# Mutating an antibody Fv against an Acinetobacter cupin

The target is an (S)-ureidoglycine aminohydrolase cupin domain-containing protein from Acinetobacter: MALTAIEKITELTSLDAWGYITNISGKLVDQTEDIEIFGKMTFGAPNDPISAGYFATKKGKYQLVYSFSEQAILLAGEITITDEVTGHCTTYKPGDFWVVEKGTSTIWQIKSEYFIKHYFAVV

The starting Fv is: VH: EVQLVESGGGLVQPGGSLRLSCAASGFDFSSKYYHWVRQAPGKGLEWVGWIAPLFHQTDYADSVKGRFTISADTSKNTAYLQMNSLRAEDTAVYYCARMAQEDDYWGQGTLVTVSS VL: DIQMTQSPSSLSASVGDRVTITCRASQDVARILAWYQQKPGKAPKLLIYSASSLQSGVPSRFSGSGSGTDFTLTISSLQPEDFATYYCQQEYDIPYTFGQGTKVEIK

Computed backbone of the complex, before any changes:
């Protein structure tokens, strides 16, 4: 398959339950309850050298240290991502894009009930 | 019905190897997290390691790193614990489990005895 | 690694007693802490998850509390089937470490 359309998914019910943010080495920030995560791959598998997919979490605040580089588009929800080293903090809305480099430590705050992104990742 | 069944335990000499199996049924195998927990005779529980088949990821307790390898075969709905360079202190009942949050599924355990 | 320390290591109690077991984490584990019960020759059985949530099928005399580093399991009125060993386990960060256990014995 050489070309695959990426569907604009905006509902969690279209995604598979993938457990919780702490299962993928996320750390909770300013909260004590874990945060459900969801996903579905559009190319490859998670942690392949090259992969792409949908990723979503419910509302919450967490830290992720990236073990891969990622370009992503926000499909649903409203989020804030802070680069912990530079202090840059940006709020994203549906249709916004970002790039995060491997090794970046980030703080995510999901303002909405959930968010959904589509991402392309290189390990 | 969710079931986990361990097998492969037995008597082995120090320095030897064993492979334990954890056969899973009653659920979607590849989307779950599988843990190995051991208990030496008369001692407490010790987390050994885990595999997340969906994420191609494993992690291990320091006590077994470099000697034990966890793998999975999704076509057989089975997780494995390969134990190499076994030592007397590895003698234990080994459980496989789905755990964390409300998950509470354990196998019956399989005994590994490491003795001269 | 996050170290989990239970107290006491063992206790003797009578049927009807209120029993309290504590668990301290070396680092903040939020509320991502489980309590297990184990009887001889059996696999552990989950009692409490997420610090205070009662697992389905577990009697209401069991309760858990705490967050961060200090956690408590309470049995409000000990029953004959509650004589067992109890373990806390943090599930916040790999490795998912257990406490050393608390043996509850008949007085």
């Amino acid at each position: 398959m050489a070309l695959t359309a990426i569907e604009k998914i905006t509902e969690l019910t279209s995604l598979d339950a993938w457990g919780y943010i702490t299962n993928i080495s996320g750390k909770l920030v300013d909260q004590t309850e874990d945060i459900e995560i969801f996903g579905k791959m559009t190319f490859g598998a998670p942690n392949d050298p090259i992969s792409a997919g949908y990723f979503a979490t419910k509302k919450g605040k967490y830290q992720l240290v990236y073990s891969f580089s990622e370009q992503a588009i926000l499909l649903a929800g409203e989020i804030t991502i802070t680069d912990e080293v530079t202090g840059h903090c940006t709020t994203y809305k549906p249709g916004d894009f970002w790039v995060v480099e491997k090794g970046t430590s980030t703080i995510w705050q999901i303002k909405s009930e959930y968010f959904i992104k589509h991402y392309f990742a290189v390990v | 019905e969710v079931q986990l069944v361990e097998s492969g335990g037995g008597l082995v000499q120090p320095g030897g190897s064993l492979r334990l199996s954890c056969a899973a049924s009653g659920f979607d195998f590849s989307s779950k997290y599988y843990h190995w927990v051991r208990q030496a005779p008369g001692k407490g529980l010790e987390w050994v390691g885990w595999i997340a088949p969906l994420f191609h990821q494993t992690d291990y307790a320091d006590s077994v790193k470099g000697r034990f390898t966890i793998s999975a075969d999704t076509s057989k709905n089975t997780a494995y614990l390969q134990m190499n360079s076994l030592r007397a202190e590895d003698t234990a009942v080994y459980y496989c489990a789905r755990m964390a949050q409300e998950d509470d599924y354990w196998g019956q355990g399989t005994l590994v005895t490491v003795s001269s | 690694d996050i170290q989990m320390t239970q107290s006491p290591s063992s206790l003797s109690a009578s049927v009807g007693d209120r029993v309290t077991i504590t668990c301290r984490a070396s680092q903040d584990v939020a509320r991502i802490l489980a309590w297990y019960q184990q009887k001889p020759g059996k696999a552990p059985k989950l009692l409490i998850y997420s610090a205070s949530s009662l697992q389905s099928g577990v009697p209401s005399r069991f309760s858990g509390s705490g967050s961060g580093t200090d956690f408590t399991l309470t049995i409000s009125s000990l029953q004959p089937e509650d004589f067992a060993t109890y373990y806390c386990q943090q599930e916040y960060d790999i490795p998912y470490t257990f406490g050393q256990g608390t043996k509850v014995e008949i007085k």

H: and L: mark the antibody's heavy and light chains, and unprefixed residues belong to the target. Numbering is sequential along each chain.

In the starting model, the heavy chain covers a hydrophobic patch of Trp18, Ile24 and Pro46, while CDR-H3 reaches Tyr20 and Asp34. The light chain follows a more polar stretch from Thr22 to Asp34. All structures and binding effects here are computed, with nothing measured. Each design is compared with its parent, the best design so far.

## H:Tyr33Leu/L:Glu91Arg

Predicted affinity is far lower. In the parent, H:Tyr33 hydrogen-bonds to the Trp18 backbone and rests against Asn23, while L:Glu91 only grazes Thr22. Leucine cannot make that bond, and arginine reverses a charge. The mutant has no reliable pose, so either could be responsible.

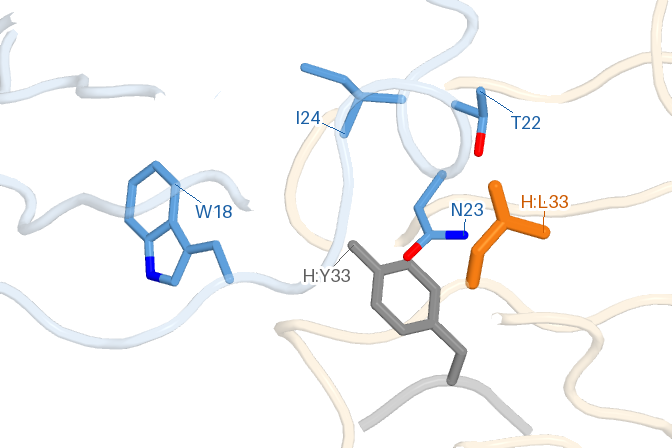
H:Tyr33Leu beside Trp18, Thr22, Asn23 and Ile24, with the old side chain gray, the new one orange and target residues blue. In every panel, a dashed line is a polar contact in that particular model; the text counts only contacts that most of the models share.

## H:Tyr33Met/L:Tyr92Asn

This design underperforms badly in silico and cannot be placed with confidence. L:Tyr92 normally lies across Thr22, Lys27 and Leu28, bonding to the Leu28 backbone. Asparagine is probably too short to do the same, and methionine lacks the ring and hydroxyl of H:Tyr33.

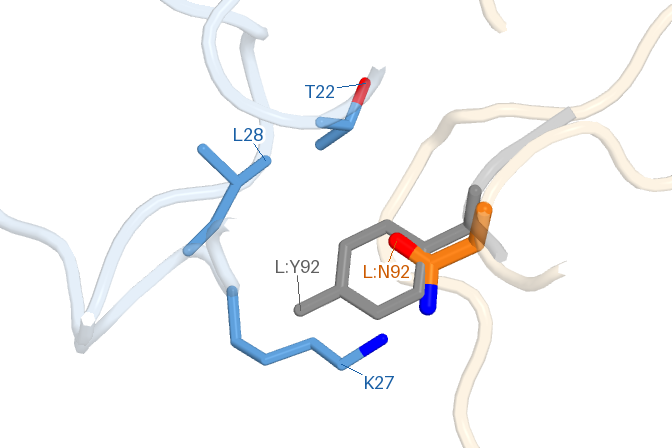
L:Tyr92Asn laid onto the parent's pose, near Thr22, Lys27 and Leu28.

## H:Leu54Arg/H:His56Leu

Predicted binding is sharply reduced. H:Leu54 sits against Trp18 in the parent, and H:His56 brushes Ala45, Pro46 and Asp48. A charge may suit that greasy contact poorly, though there is no dependable mutant pose to check.

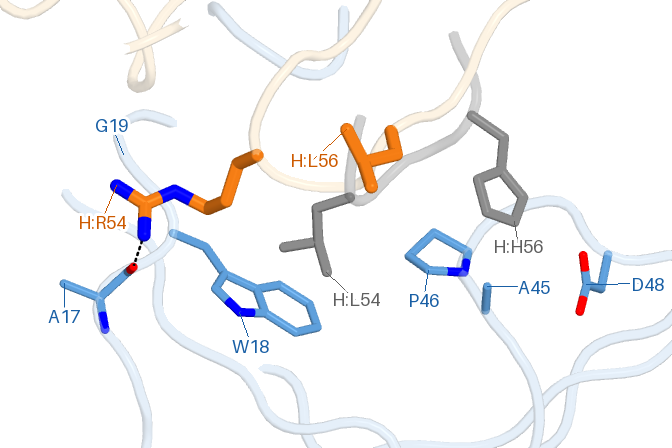
H:Leu54Arg/H:His56Leu near Trp18, Ala45, Pro46 and Asp48.

## H:Gln101Gly/L:Asp93Ser

The pair ranks far below the parent, and its placement is uncertain. Glycine removes a side chain that leans on Tyr20 and hydrogen-bonds to Asp34, while serine removes the charge that pairs with Lys27. Either loss could matter.

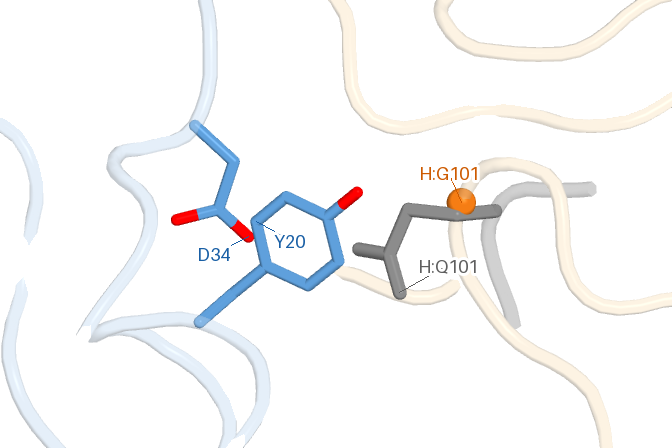
H:Gln101Gly with Tyr20 and Asp34.

## H:Phe55Gln/L:Tyr92Asp

These mutations are predicted to destabilize the complex severely, and no clear pose emerges. The parent's H:Phe55 nestles among Trp18, Ile24 and Pro46, its backbone bonding to Asn47. Replacing both it and L:Tyr92 with smaller polar residues probably sacrifices nonpolar packing on both chains.

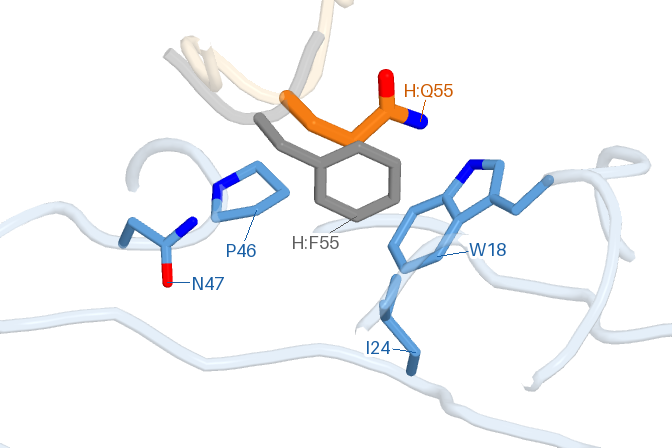
H:Phe55Gln laid onto the parent's pose, with Trp18, Ile24, Pro46 and Asn47.

## H:Tyr33Val/H:Leu54Arg/L:Arg31Gln/L:Tyr96Ala

Predicted affinity falls steeply. The heavy-chain mutations replace partners of Trp18, and alanine removes the hydroxyl that L:Tyr96 offers Asn23. L:Arg31 holds Thr32 partly through its backbone, which glutamine could also do. Without a trustworthy pose, the cause stays open.

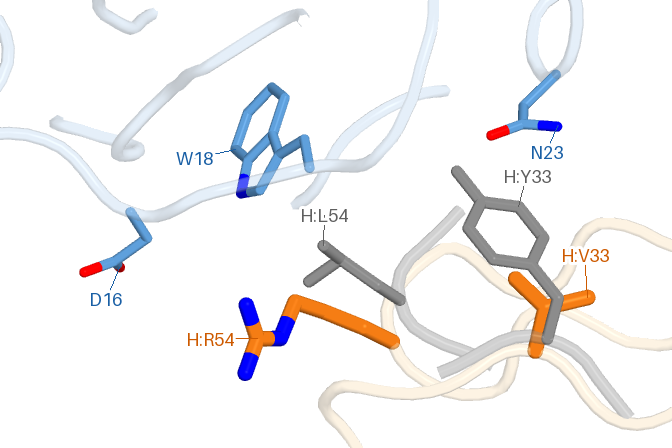
H:Leu54Arg/H:Tyr33Val laid onto the parent's pose, near Asp16, Trp18 and Asn23.

## H:Tyr33Arg/L:Tyr92Ser

This design ranks much lower, with no convincing docked arrangement. Arginine and serine can both hydrogen-bond, but presumably neither reproduces the way a rigid tyrosine ring presents its hydroxyl to the Trp18 or Leu28 backbone.

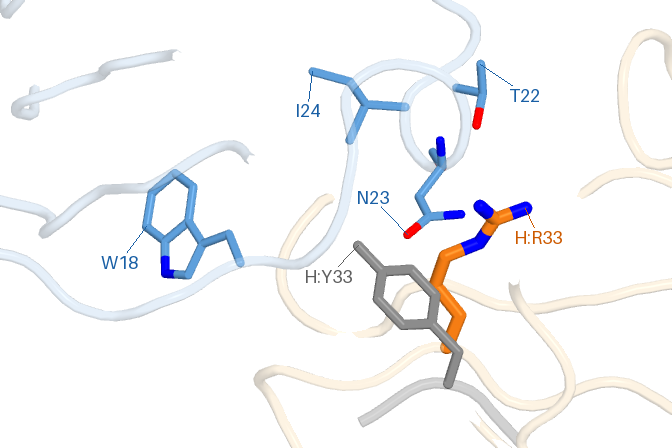
H:Tyr33Arg beside Trp18, Thr22, Asn23 and Ile24.

## H:His56Val/L:Ala30Leu

Predicted binding is greatly reduced. L:Ala30 fits against Thr32, where leucine may be too bulky, and valine removes a polar ring near Asp48. The mutant's pose is unresolved, and these modest contacts hardly explain so large a drop.

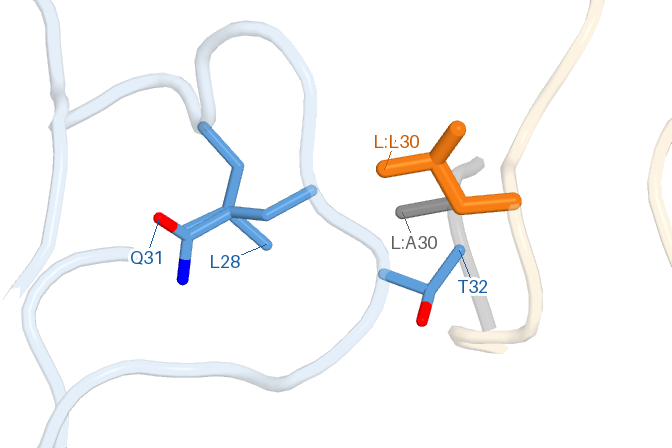
L:Ala30Leu with Leu28, Gln31 and Thr32.

## H:Pro53Leu/L:Tyr96Arg

Predicted affinity is far higher, and this design becomes the parent. H:Pro53 has no stable target contact, whereas leucine lies against Asn47. L:Arg96 trades the tyrosine's hydrogen bond to Asn23 for one to the Thr22 backbone.

The Fv also shifts. H:Trp50 settles onto Asn23, Ile24 and Ser25, while H:Tyr33 loses its bond to Trp18 and H:Phe55 leaves Trp18 and Pro46. Removing proline may let CDR-H2 reseat, but the gain belongs to the pair.

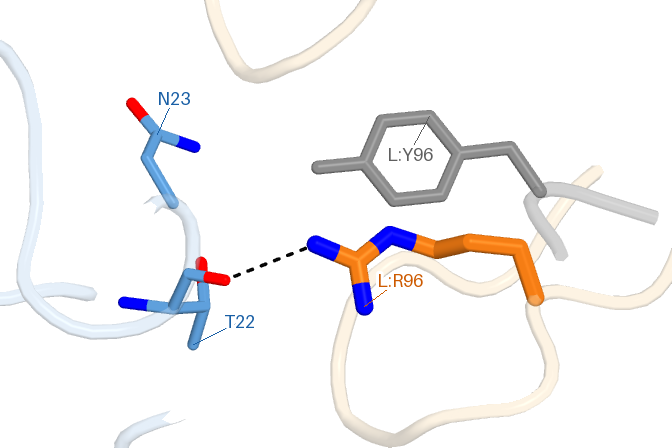
L:Tyr96Arg with Thr22 and Asn23.

## H:Ala100Val/L:Arg96Tyr

The design underperforms its new parent by a wide margin in silico. H:Ala100 only skims Asn23, whereas valine presses against Gly19, Tyr20 and Asn23. The restored tyrosine keeps the Thr22 backbone bond, and H:Tyr33 regains its bond to Trp18.

However, H:Leu53 leaves Asn47, H:Trp50 leaves Ser25, H:Ala52 leaves Ile24, and H:Asp28 approaches the like-charged Asp16. The added contacts may come at the expense of CDR-H2's fit.

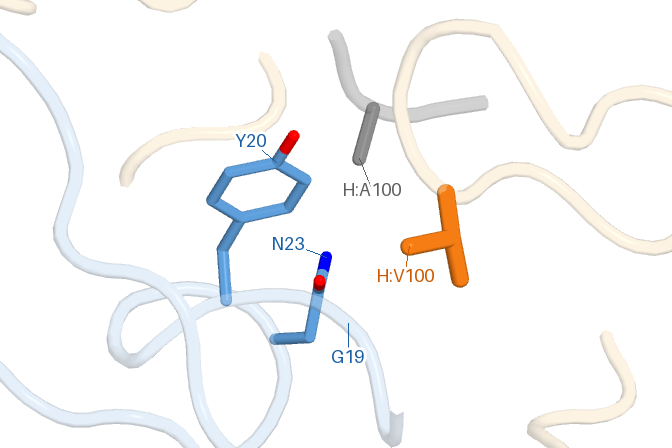
H:Ala100Val with Gly19, Tyr20 and Asn23.

## H:Ser31Thr/H:Thr58Lys/L:Glu91Gln/L:Ile94Tyr

Predicted binding is improved, and all four mutations are carried forward. Where L:Ile94 makes no lasting contact, tyrosine hydrogen-bonds to the Asn23 backbone and covers Ser25. The others behave like their predecessors: H:Thr31 rests on Trp18, L:Gln91 grazes Thr22, and H:Lys58 has no steady partner.

Elsewhere, H:Tyr33 recovers its Trp18 bond and meets Ile24, and H:Phe55 reaches the target's Phe55, although some CDR-H2 packing against Ile24 and Ser25 goes. The new tyrosine is a plausible contributor, but it is never tested alone.

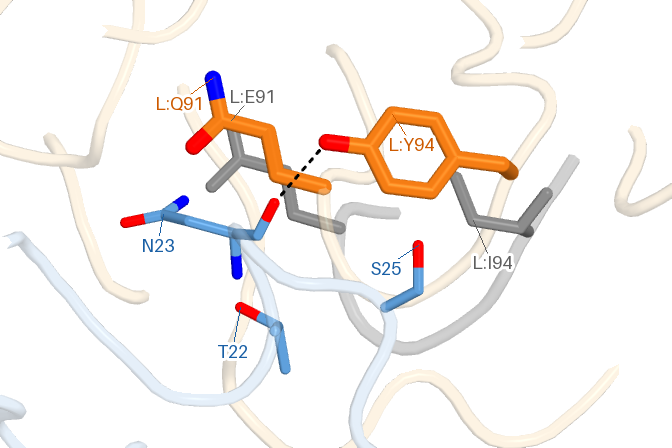
L:Ile94Tyr/L:Glu91Gln with Thr22, Asn23 and Ser25.

## L:Ile32Pro/L:Arg96Ile

This pair ranks lower, so the parent stays. Proline keeps the contact that L:Ile32 makes with Asp34 but loses Leu28. L:Ile96 cannot donate the arginine's hydrogen bond to Thr22 and finds no steady substitute. Both losses probably loosen the light chain's hold.

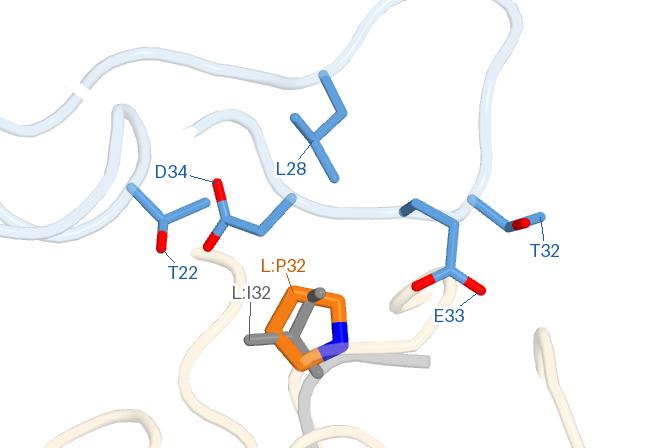
L:Ile32Pro near Leu28, Thr32, Glu33 and Asp34.

## H:Thr31Ile/H:Leu53Pro

Predicted affinity is much lower. H:Ile31 gives up the threonine's contact with Trp18 and merely brushes Thr4 and Phe43, while the restored proline loses Asn47. The Fv moves, breaking hydrogen bonds from H:His56 to the Asp48 backbone and from H:Gln101 to Thr22. This fits the idea that proline constrains CDR-H2 unfavorably, though isoleucine may share the blame.

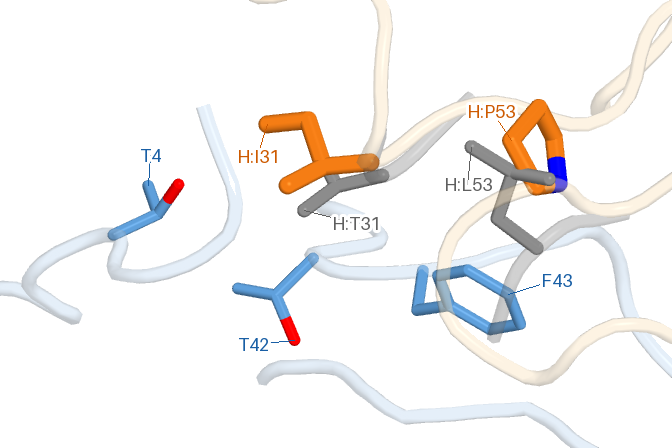
H:Thr31Ile/H:Leu53Pro with the parent laid onto the new pose, showing Thr4, Thr42 and Phe43.

## H:Leu54Trp/H:His56Leu/L:Ala30Gly/L:Asp93Asn

Together these are predicted to destabilize the complex greatly. H:Leu54 contacts Trp18 and Pro46, whereas tryptophan spreads over Trp18, Ile24, Ile37 and the target's Phe55, which H:Phe55 now leaves. H:Leu56 keeps Val123 but loses the histidine's bonds to the Asn47 and Asp48 backbone.

L:Gly30 scarcely reaches Thr32, and L:Asn93 forfeits the Lys27 salt bridge. Extra hydrophobic bulk apparently cannot repay those losses.

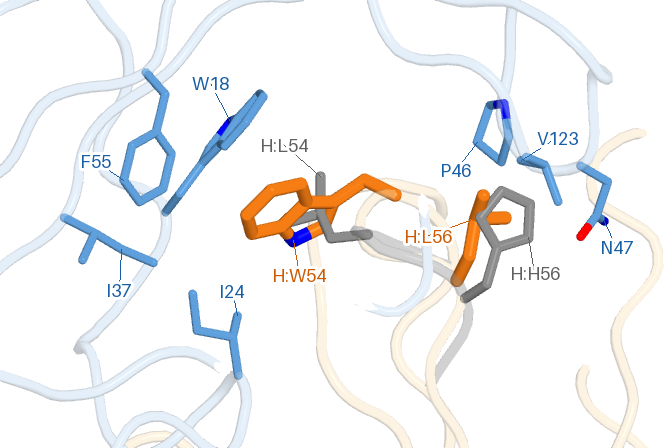
H:His56Leu/H:Leu54Trp among target residues including Trp18, Ile37, Asn47, Phe55 and Val123.

## H:Tyr33Phe/H:Leu54Gln/H:Phe55Leu/L:Tyr94Arg

The parent far outperforms this design in silico. H:Phe33 keeps the tyrosine's packing but cannot bond to Trp18, and H:Gln54 keeps Trp18 but loses Pro46. H:Leu55 retains only Ile24, giving up the target's Phe55 and Phe68 and a backbone bond to Ser67. L:Arg94 bonds to Ser25 instead of the Asn23 backbone.

CDR-H3 also loses hydrogen bonds to Tyr20 and Thr22, suggesting that the disturbance spreads beyond the mutated sites.

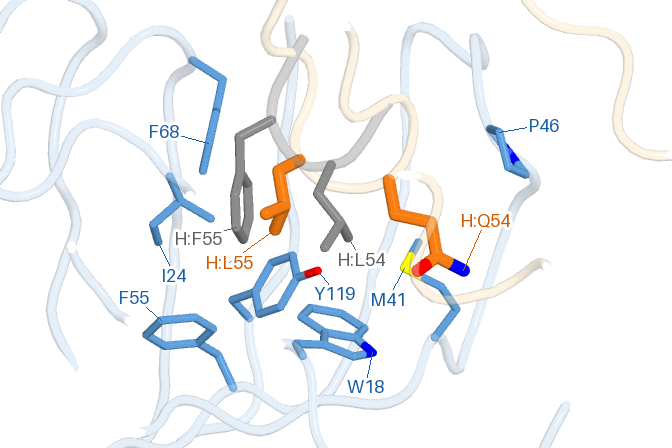
H:Phe55Leu/H:Leu54Gln among target residues including Trp18, Ile24, Pro46, Phe55 and Phe68.

## H:Ser31Thr/H:Pro53Leu/H:Thr58Lys/L:Glu91Gln/L:Ile94Tyr/L:Tyr96Arg

The best design overall carries these six mutations. It ranks far above the start and has a confidently modelled interface.

Its sequence is: VH: EVQLVESGGGLVQPGGSLRLSCAASGFDFSTKYYHWVRQAPGKGLEWVGWIALLFHQKDYADSVKGRFTISADTSKNTAYLQMNSLRAEDTAVYYCARMAQEDDYWGQGTLVTVSS VL: DIQMTQSPSSLSASVGDRVTITCRASQDVARILAWYQQKPGKAPKLLIYSASSLQSGVPSRFSGSGSGTDFTLTISSLQPEDFATYYCQQQYDYPRTFGQGTKVEIK

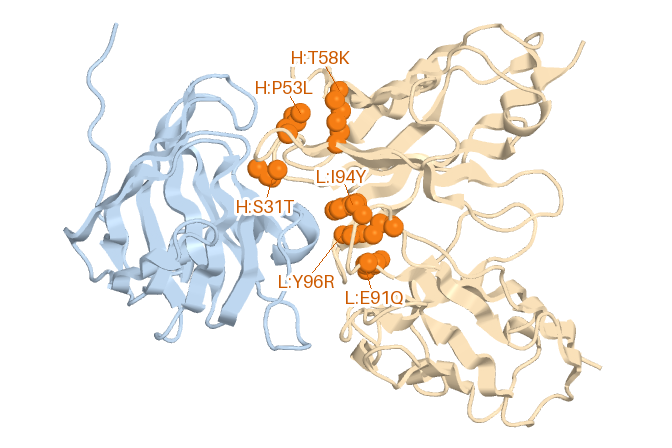
The final complex, with the target pale blue, the Fv pale orange and side chains that differ from the start as orange spheres.

## What this target wants

The predictions favor aromatic and aliphatic side chains over the hydrophobic patch: H:Tyr33 on Trp18 and Ile24, H:Leu54 on Trp18 and Pro46, and H:Phe55 against the target's Ile24, Phe55 and Phe68. Beside Asn47, the higher-ranked designs have H:Leu53 and a hydrogen-bonding H:His56.

Along the polar stretch, they favor side chains long enough to reach hydrogen-bond partners: L:Arg96 and L:Tyr94 for the Thr22 and Asn23 backbone, and H:Gln101 for Thr22, Asn23 and Asp34. An acidic L:Asp93 complements Lys27, a small L:Ala30 fits Thr32, and L:Ile32 covers Leu28.

They disfavor stripping interface aromatics, putting polar or very bulky residues in place of H:Leu54, restoring H:Pro53, and trading hydrogen bonds or the salt bridge for more hydrophobic surface. Because every design changes several residues at once, each single-position preference remains an inference.